Changing a minibinder against a Zn-dependent protease from Ahrensia

The starting design is a helical minibinder of 92 residues that lays its first helix across the target, a Zn-dependent protease from Ahrensia, with its second helix alongside. All structures and outcomes here come from computer prediction, and none has been measured.

Target sequence: MAIEDTTKDWADRFAPDITTLEGIAHLAYAALPQEFRTLTANVPIHISEFPSEDITDDLGLESPFDILGLFEGEGASGKWTPGKKSSGNKLTLFRRAILDYWCENDETLHDIITHIIINELGMHYGLSEIQIADIENALD

Starting binder: NWRREYFRVDNLFRKYALFMRAAARSGDFESAFRLYRFALNLLRRGRARAEAAEDDDDDAEEIEELLALIRRRMRELREAVRELRRAYRRAQ

Modelled complex:
Amino acid sequence: MAIEDTTKDWADRFAPDITTLEGIAHLAYAALPQEFRTLTANVPIHISEFPSEDITDDLGLESPFDILGLFEGEGASGKWTPGKKSSGNKLTLFRRAILDYWCENDETLHDIITHIIINELGMHYGLSEIQIADIENALD
Amino acid sequence: NWRREYFRVDNLFRKYALFMRAAARSGDFESAFRLYRFALNLLRRGRARAEAAEDDDDDAEEIEELLALIRRRMRELREAVRELRRAYRRAQ
């Protein structure tokens, strides 16, 4: 009975859509330390299915599944970003690559998205690897 | 958590390596060599952390997976920097 009820629940579900991942991303970002959020406050976070063809060409991607997220813009001075210069900073998460990673790894969508956000923004805002690790460890 | 460390090292390495090659293709060799050094330091520090913790029986499998990843990525990075140096010489 309980097993059949659980199966019926999943049989009627679709995979998490873009709106669901947007919600997870906003919750994950809000849970980050205030100092980090203040530093990165003006970066919109978007969800797309896959990297655009421009990004694929600029980065030389062999597969659209090769990256889980991408920061575009200036970030902190001196960091290199791919492609055409843009007028503003943004982070894009790629739904299909994230779901693919999620299916193959023993981690929640929340944790996967949290780690992408921390690493992409930290890398482009001048955080050291130690500072990034400290943020990730503090979430425990 | 060694799964978190695996994800961090692999994700950052792939980004550094991807950006290193893209910078080289655009002729920005200063950035390409800087990204190479970022990737190398990432792998060296990850290896040091994993080796310092290798006696933990509860985490042994996850630590060995991380060390295997790092060995594989070190080989890839050595090949990539040879190509970068060759491209730089051709551009001189």

Near the start of helix 1, binder R3 and R4 form salt bridges with target D106 and D140, and binder F7 rests against target L68, Y101, H115 and I116. Farther along, binder F19 meets a largely hydrophobic patch of target L59, L70, W80, P82 and M123. Helix 2 reaches target W80 and E129. Each mutant is made from, and compared with, the best design so far, called the incumbent.

The first mutant is R3->K + L18->I + R45->N. Binder R3 and R45 pair with target D106 and E129, respectively, and binder L18 lies against target L59 and L61. Relative to the starting design, the predicted interaction is stronger, and all three changes are kept. K3 and I18 preserve the old contacts, while N45 gives up its salt bridge, so the contacts do not explain the gain.

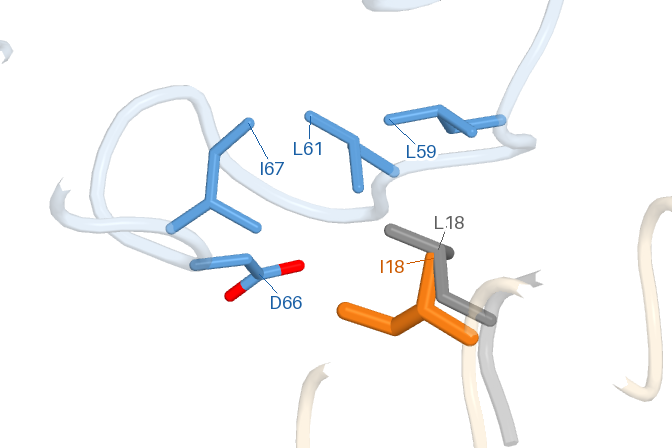
L18->I beside target L59, L61, D66 and I67, with the old side chain gray, the new one orange and target residues blue. Only one of the repeated predictions is pictured each time, with dashes for its possible hydrogen bonds; some don't hold up in repeat predictions, and the text doesn't count them.

K15->Q alters a binder lysine that touches target I67, hydrogen-bonds to the backbone of target G69 and pairs with target E120. Given this change, the binder is predicted to bind worse. Glutamine keeps only a hydrogen bond to E120, and losing the charge pair and backbone bond together probably accounts for the cost.

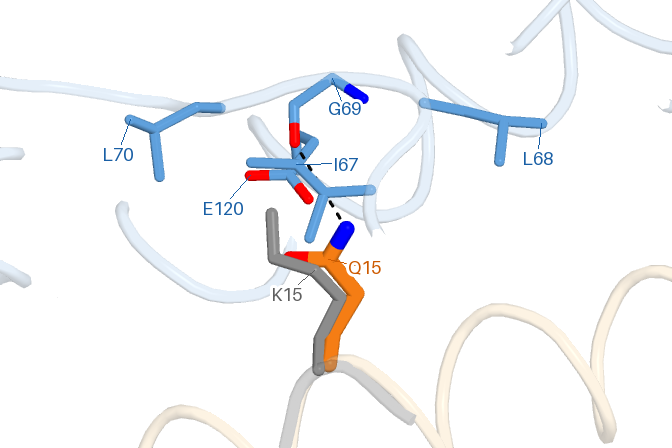
K15->Q with target I67, L68, G69, L70 and E120.

N11->Y + K15->Q + D57->P combines that change with ones at binder N11, which grazes target L68, and D57, a loop residue off the interface. All told, this mutant is predicted to bind about as well as the incumbent and is not kept. Y11 packs against target L68 and I116 and hydrogen-bonds to target E120, while Q15 bonds to target G69 and E120. The tyrosine plausibly makes up for the missing lysine.

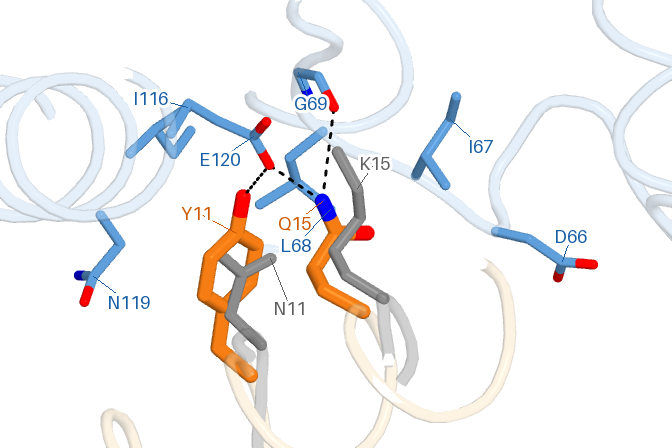
N11->Y + K15->Q with target I67, L68, G69, I116 and E120.

N11->Y + K15->Q + N41->D repeats the same pair, now with a change at binder N41, which has no lasting target contact. The modelled interaction is stronger, and this becomes the incumbent. Y11 lies against target I116, N119 and E120 and hydrogen-bonds to E120 and the G69 backbone, while D41 only brushes target E129. The ring probably helps, but the advantage over the previous mutant could come from adding D41 or omitting P57.

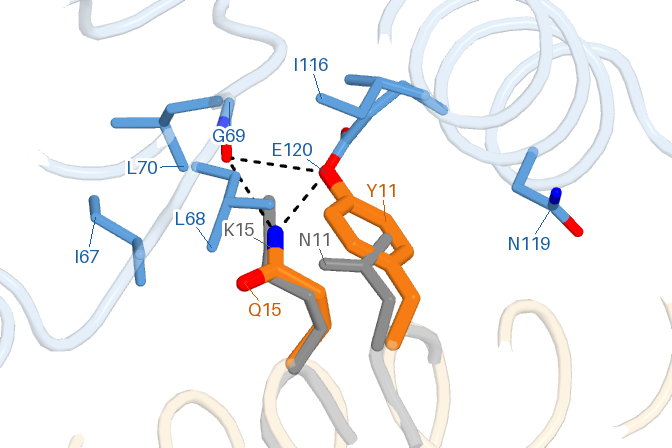
N11->Y + K15->Q with target L68, G69, I116, N119 and E120.

Y16->N shrinks a binder side chain that rests on target M123. With this change, the binder is expected to bind no differently, and Y16 stays. Asparagine scarcely reaches M123, but binder F38 now touches it, which may be why the tyrosine seems dispensable.

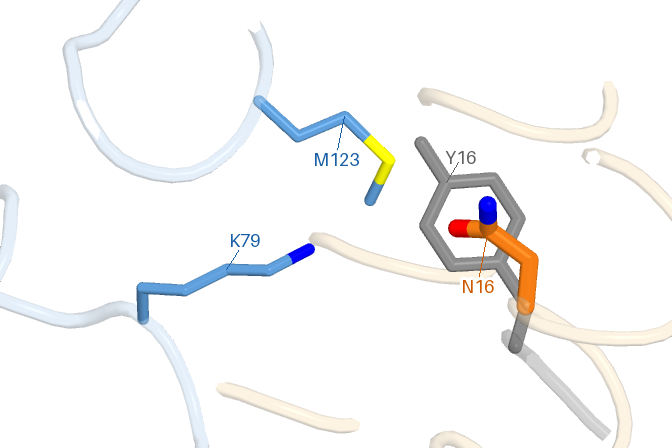
Y16->N with target K79 and M123.

D41->Y replaces the binder aspartate at the edge of target E129. Overall, the mutant is predicted to bind more strongly, and it takes over as incumbent. The binder shifts, and Y41 packs against target E129, I130 and A133, while binder K3 and R4 reach target E107. A neutral ring likely suits this partly greasy helix surface better than a short acid beside a glutamate.

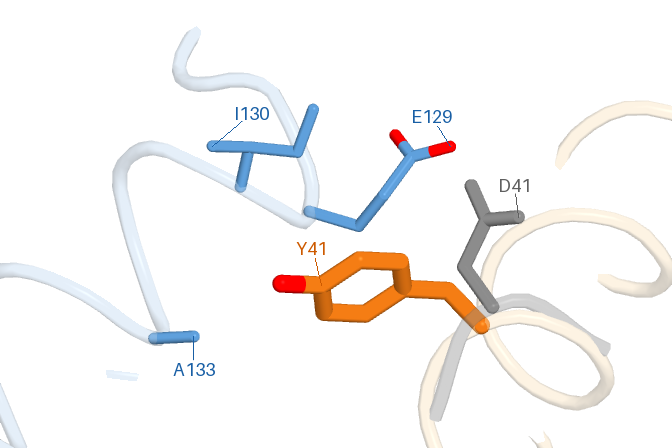
D41->Y with target E129, I130 and A133, the old binder laid onto the new pose.

In S26->K + L42->A + M74->L, binder S26 only skims target W80, and L42 and M74 make no steady target contact in the incumbent. Together these changes weaken the computed interaction. K26 gains a salt bridge to target D58, but binder Y11 loses its hold on target I67 and L68. No single change can be blamed, though the new charge pair is evidently not enough.

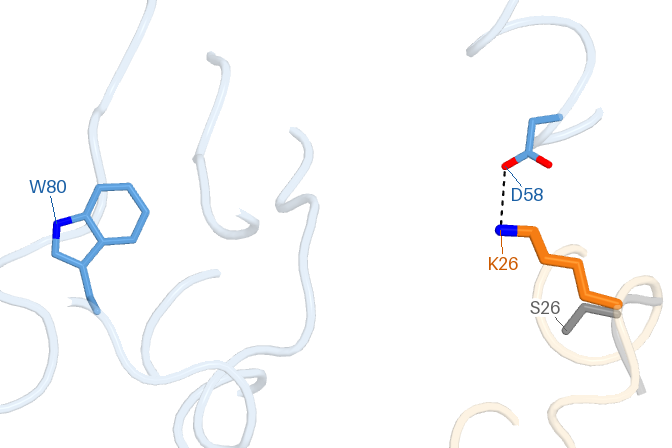
S26->K with target D58 and W80.

F38->L alters a helix 2 ring that sits against target M123, S128, E129 and I132. A binder given this change is predicted to bind worse. Leucine holds none of these contacts, and binder K3 and R4 slip from target E107. Hydrophobicity alone appears insufficient here, since the side chain also needs the reach to meet the target.

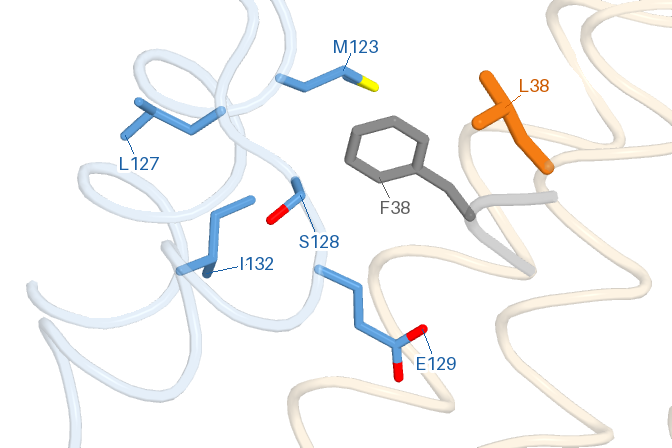
F38->L with target M123, L127, S128, E129 and I132.

D28->N removes the charge from a binder loop residue lying against target W80. On balance, the mutant is expected to bind more weakly. Asparagine, though almost the same size, loses that contact. The carboxylate may help position the loop between helices 1 and 2.

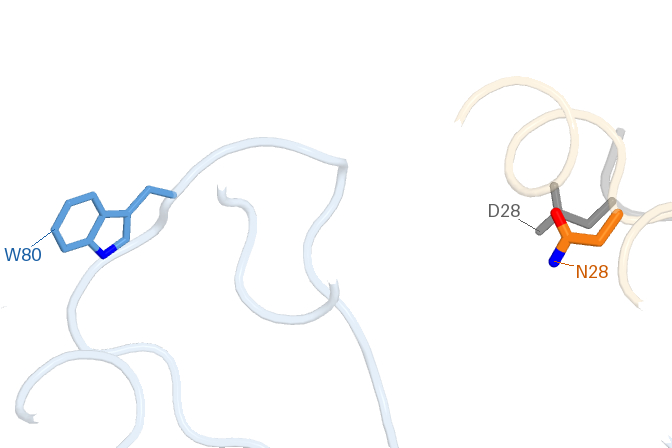
D28->N with target W80.

L42->A + A80->L changes two binder residues, in helices 2 and 3, that have no steady contact with the target. Relative to the incumbent, the predicted interaction is far weaker. Neither new residue touches the target, and the interface changes little. Disturbed packing within the binder is a possible cause, and both mutants carrying A42 have fared worse, though it is never tested alone.

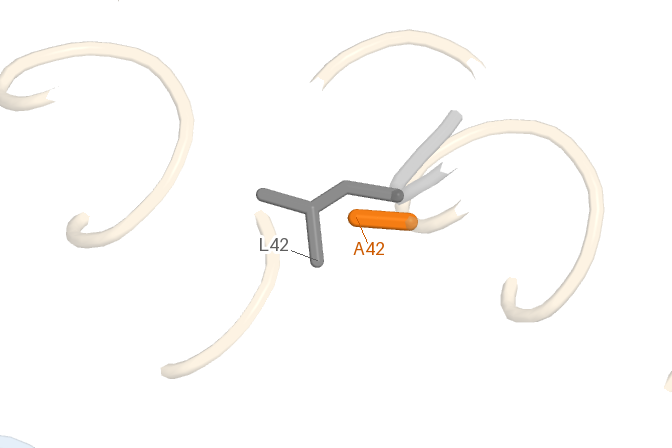
L42->A, with no target residue close enough to be drawn.

F7->Y + F19->L + L35->M changes three hydrophobic binder residues. F7 touches target L68, Y101, I112 and H115, F19 spans the patch around target W80, and L35 leans on W80 itself. With these changes, the binder is expected to bind far worse. Y7 moves toward target N105 and E107, L19 keeps only target P82, and M35 trades W80 for target M123. Two hydrophobic clusters erode at once, a plausible cause that cannot be assigned to one change.

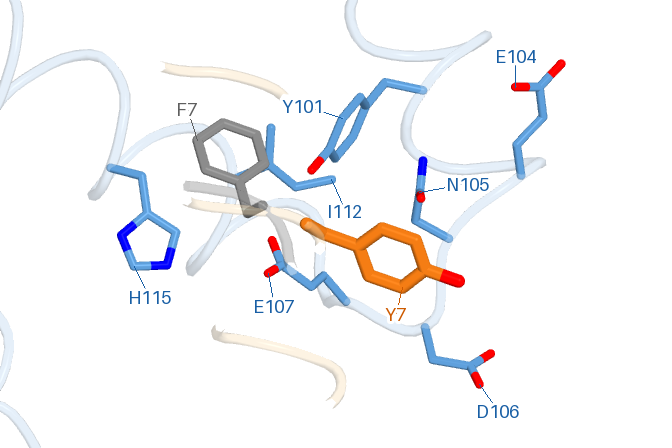
F7->Y with target Y101, N105, E107, I112 and H115.

Next is Y11->H + Q15->E + F38->L. Binder Y11 now rests on target I67 and L68, Q15 hydrogen-bonds to target E120, and F38 covers target M123 and the stretch around E129. All told, the mutant is predicted to bind far more weakly. H11 bonds to E120 but loses the packing, E15 brings a negative charge close to E120, and L38 again falls short. Since F38->L alone costs less, charge repulsion or the smaller ring at 11 probably adds to the loss.

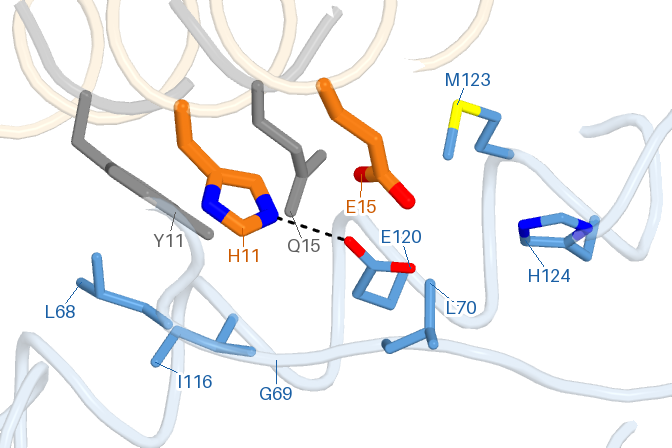
Y11->H + Q15->E with target L68, G69, I116, E120 and H124.

In Y6->R + L35->F, binder Y6 lightly contacts target Y101 and N105, and L35 leans on target W80. Compared with the incumbent, the modelled interaction is stronger, and both changes are carried forward. R6 remains peripheral, whereas F35 touches both W80 and target M123. A ring bridging tryptophan and methionine is the likelier source of the gain, although it is not tested separately.

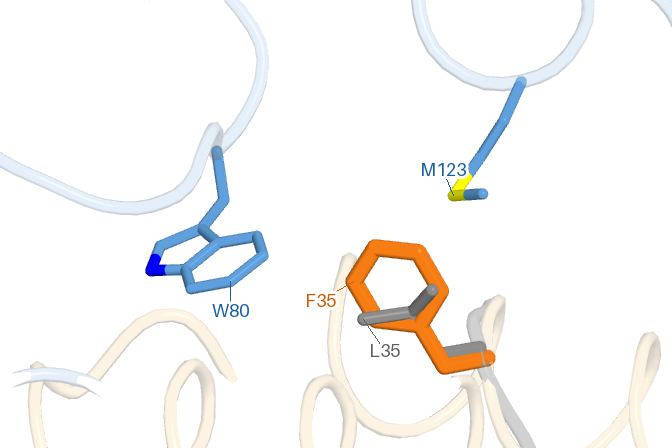
L35->F with target W80 and M123.

D55->G changes a binder loop residue away from the interface. Given this change, the binder is predicted to bind no differently, and D55 stays. Glycine makes no target contact either, consistent with this side chain playing little part in recognition.

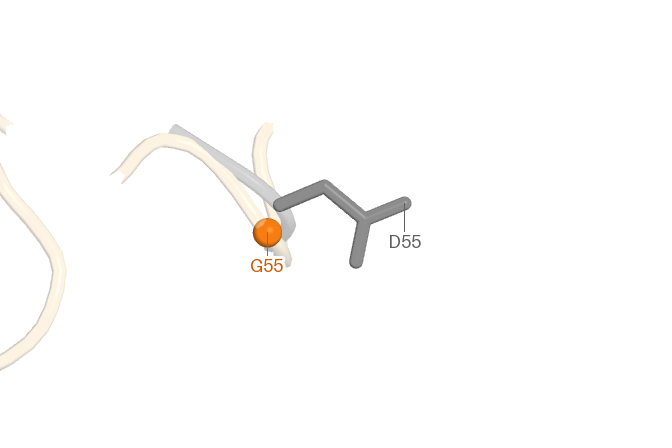
D55->G, with no target residue close enough to be drawn.

In S26->K + Y41->D + M74->L, binder S26 now hydrogen-bonds to target W80, Y41 covers target E129, I130 and A133, and M74 is off the interface. Taken together, the mutant is expected to bind more weakly. K26 again pairs with target D58, but D41 hardly reaches E129. The result fits the earlier preference for tyrosine at 41, though the other two changes also appeared in a mutant predicted to be weaker and may contribute.

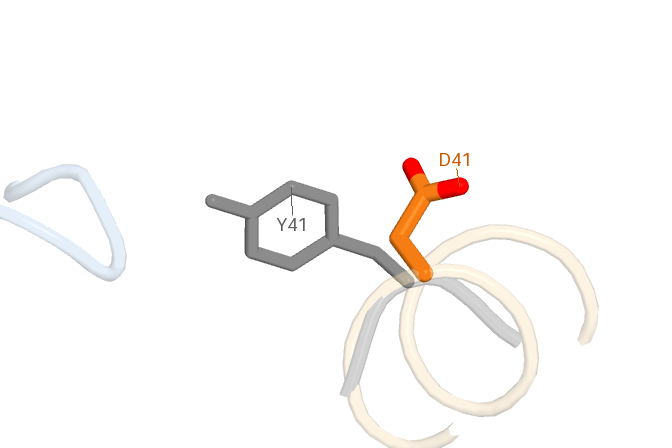
Y41->D, with the old binder laid onto the new pose and no target residue close enough to be drawn.

Y11->K replaces the binder ring that packs against target I67 and L68 and hydrogen-bonds to the L68 backbone. The change makes the predicted interaction weaker. Lysine touches L68 and target Y101 but loses I67 and the backbone bond. A flexible charged chain seems a poorer match for this hydrophobic loop than a broad ring with a hydroxyl.

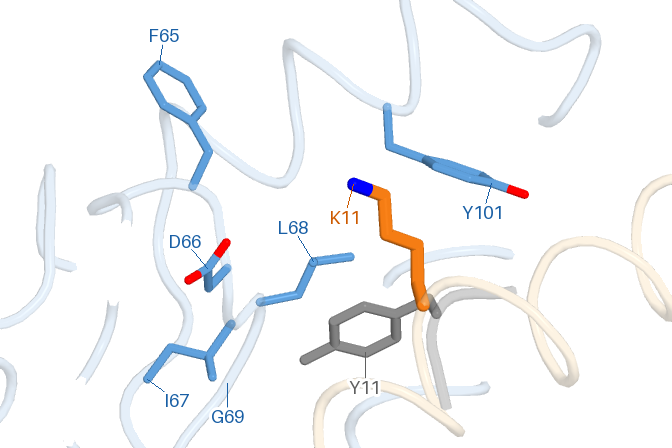
Y11->K with target I67, L68, G69 and Y101.

D28->L puts a hydrophobic side chain where the binder aspartate meets target W80. With it, the binder is expected to bind worse. Leucine still touches W80, but binder F19 no longer does. Since asparagine also fares worse, aspartate probably offers more than contact, perhaps by holding the loop and its neighbours in place.

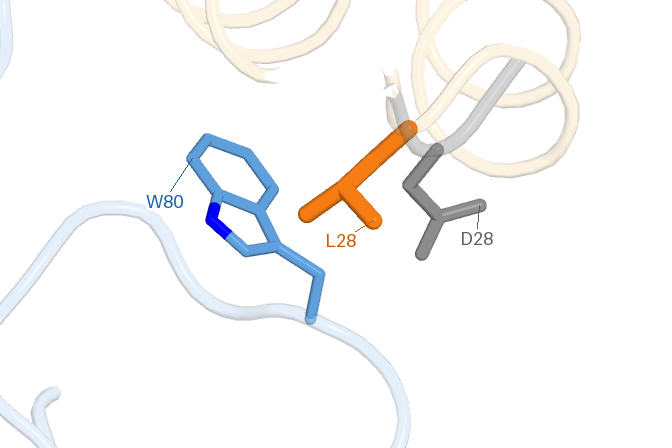
D28->L with target W80.

R4->S + R34->N removes two binder arginines. R4 lies along target H115 and E136 and pairs with target D140, while R34 sits near the similarly charged target K79. Overall, the mutant is predicted to bind more weakly. S4 retains just a hydrogen bond to H115, and N34 makes no steady contact. Losing the long, charged R4 probably outweighs any relief of repulsion at 34.

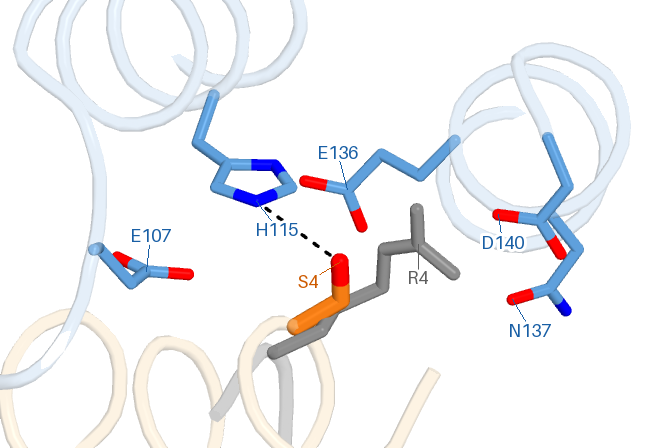
R4->S with target H115, E136, N137 and D140.

The best design overall is the incumbent established by Y6->R + L35->F. It differs from the start by R3->K + Y6->R + N11->Y + K15->Q + L18->I + L35->F + N41->Y + R45->N, and is predicted to bind far better, with a confidently modelled interface.

Final binder: NWKRERFRVDYLFRQYAIFMRAAARSGDFESAFRFYRFALYLLRNGRARAEAAEDDDDDAEEIEELLALIRRRMRELREAVRELRRAYRRAQ

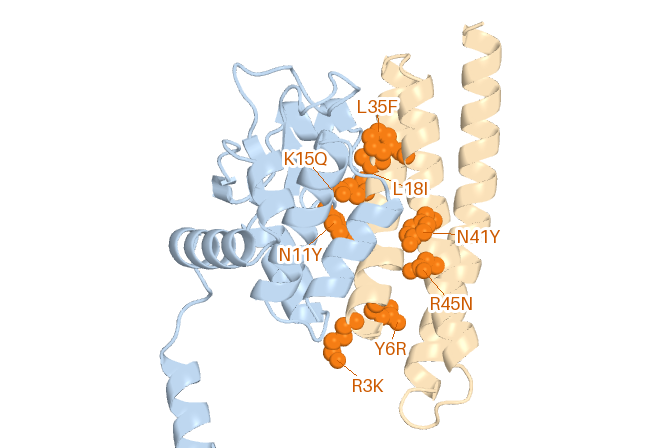
The final complex, with the target pale blue, the binder pale orange and side chains that differ from the start as orange spheres.

Against this target, the predictions favor aromatic side chains along both contacting helices. Binder F7 sits at target Y101 and H115, Y11 at target I67 and L68, and F19 and F35 at target W80 and M123, while F38 and Y41 flank target E129. The evidence is cleanest at binder positions 11, 38 and 41, where single changes separate the ring from an alternative.

Around these rings, the predictions favor positive residues at binder 3 and 4 facing target D106 and D140, aspartate at binder 28, and a hydrogen-bond donor at binder 15 facing target G69 and E120, with glutamine tolerated there when Y11 is present. They argue against acids beside target E120 or E129, shrinking the rings that carry the interface, and, less certainly, repacking the binder at 42 and 80. They also give no reason to expect that an added salt bridge to target D58 will make up for lost packing.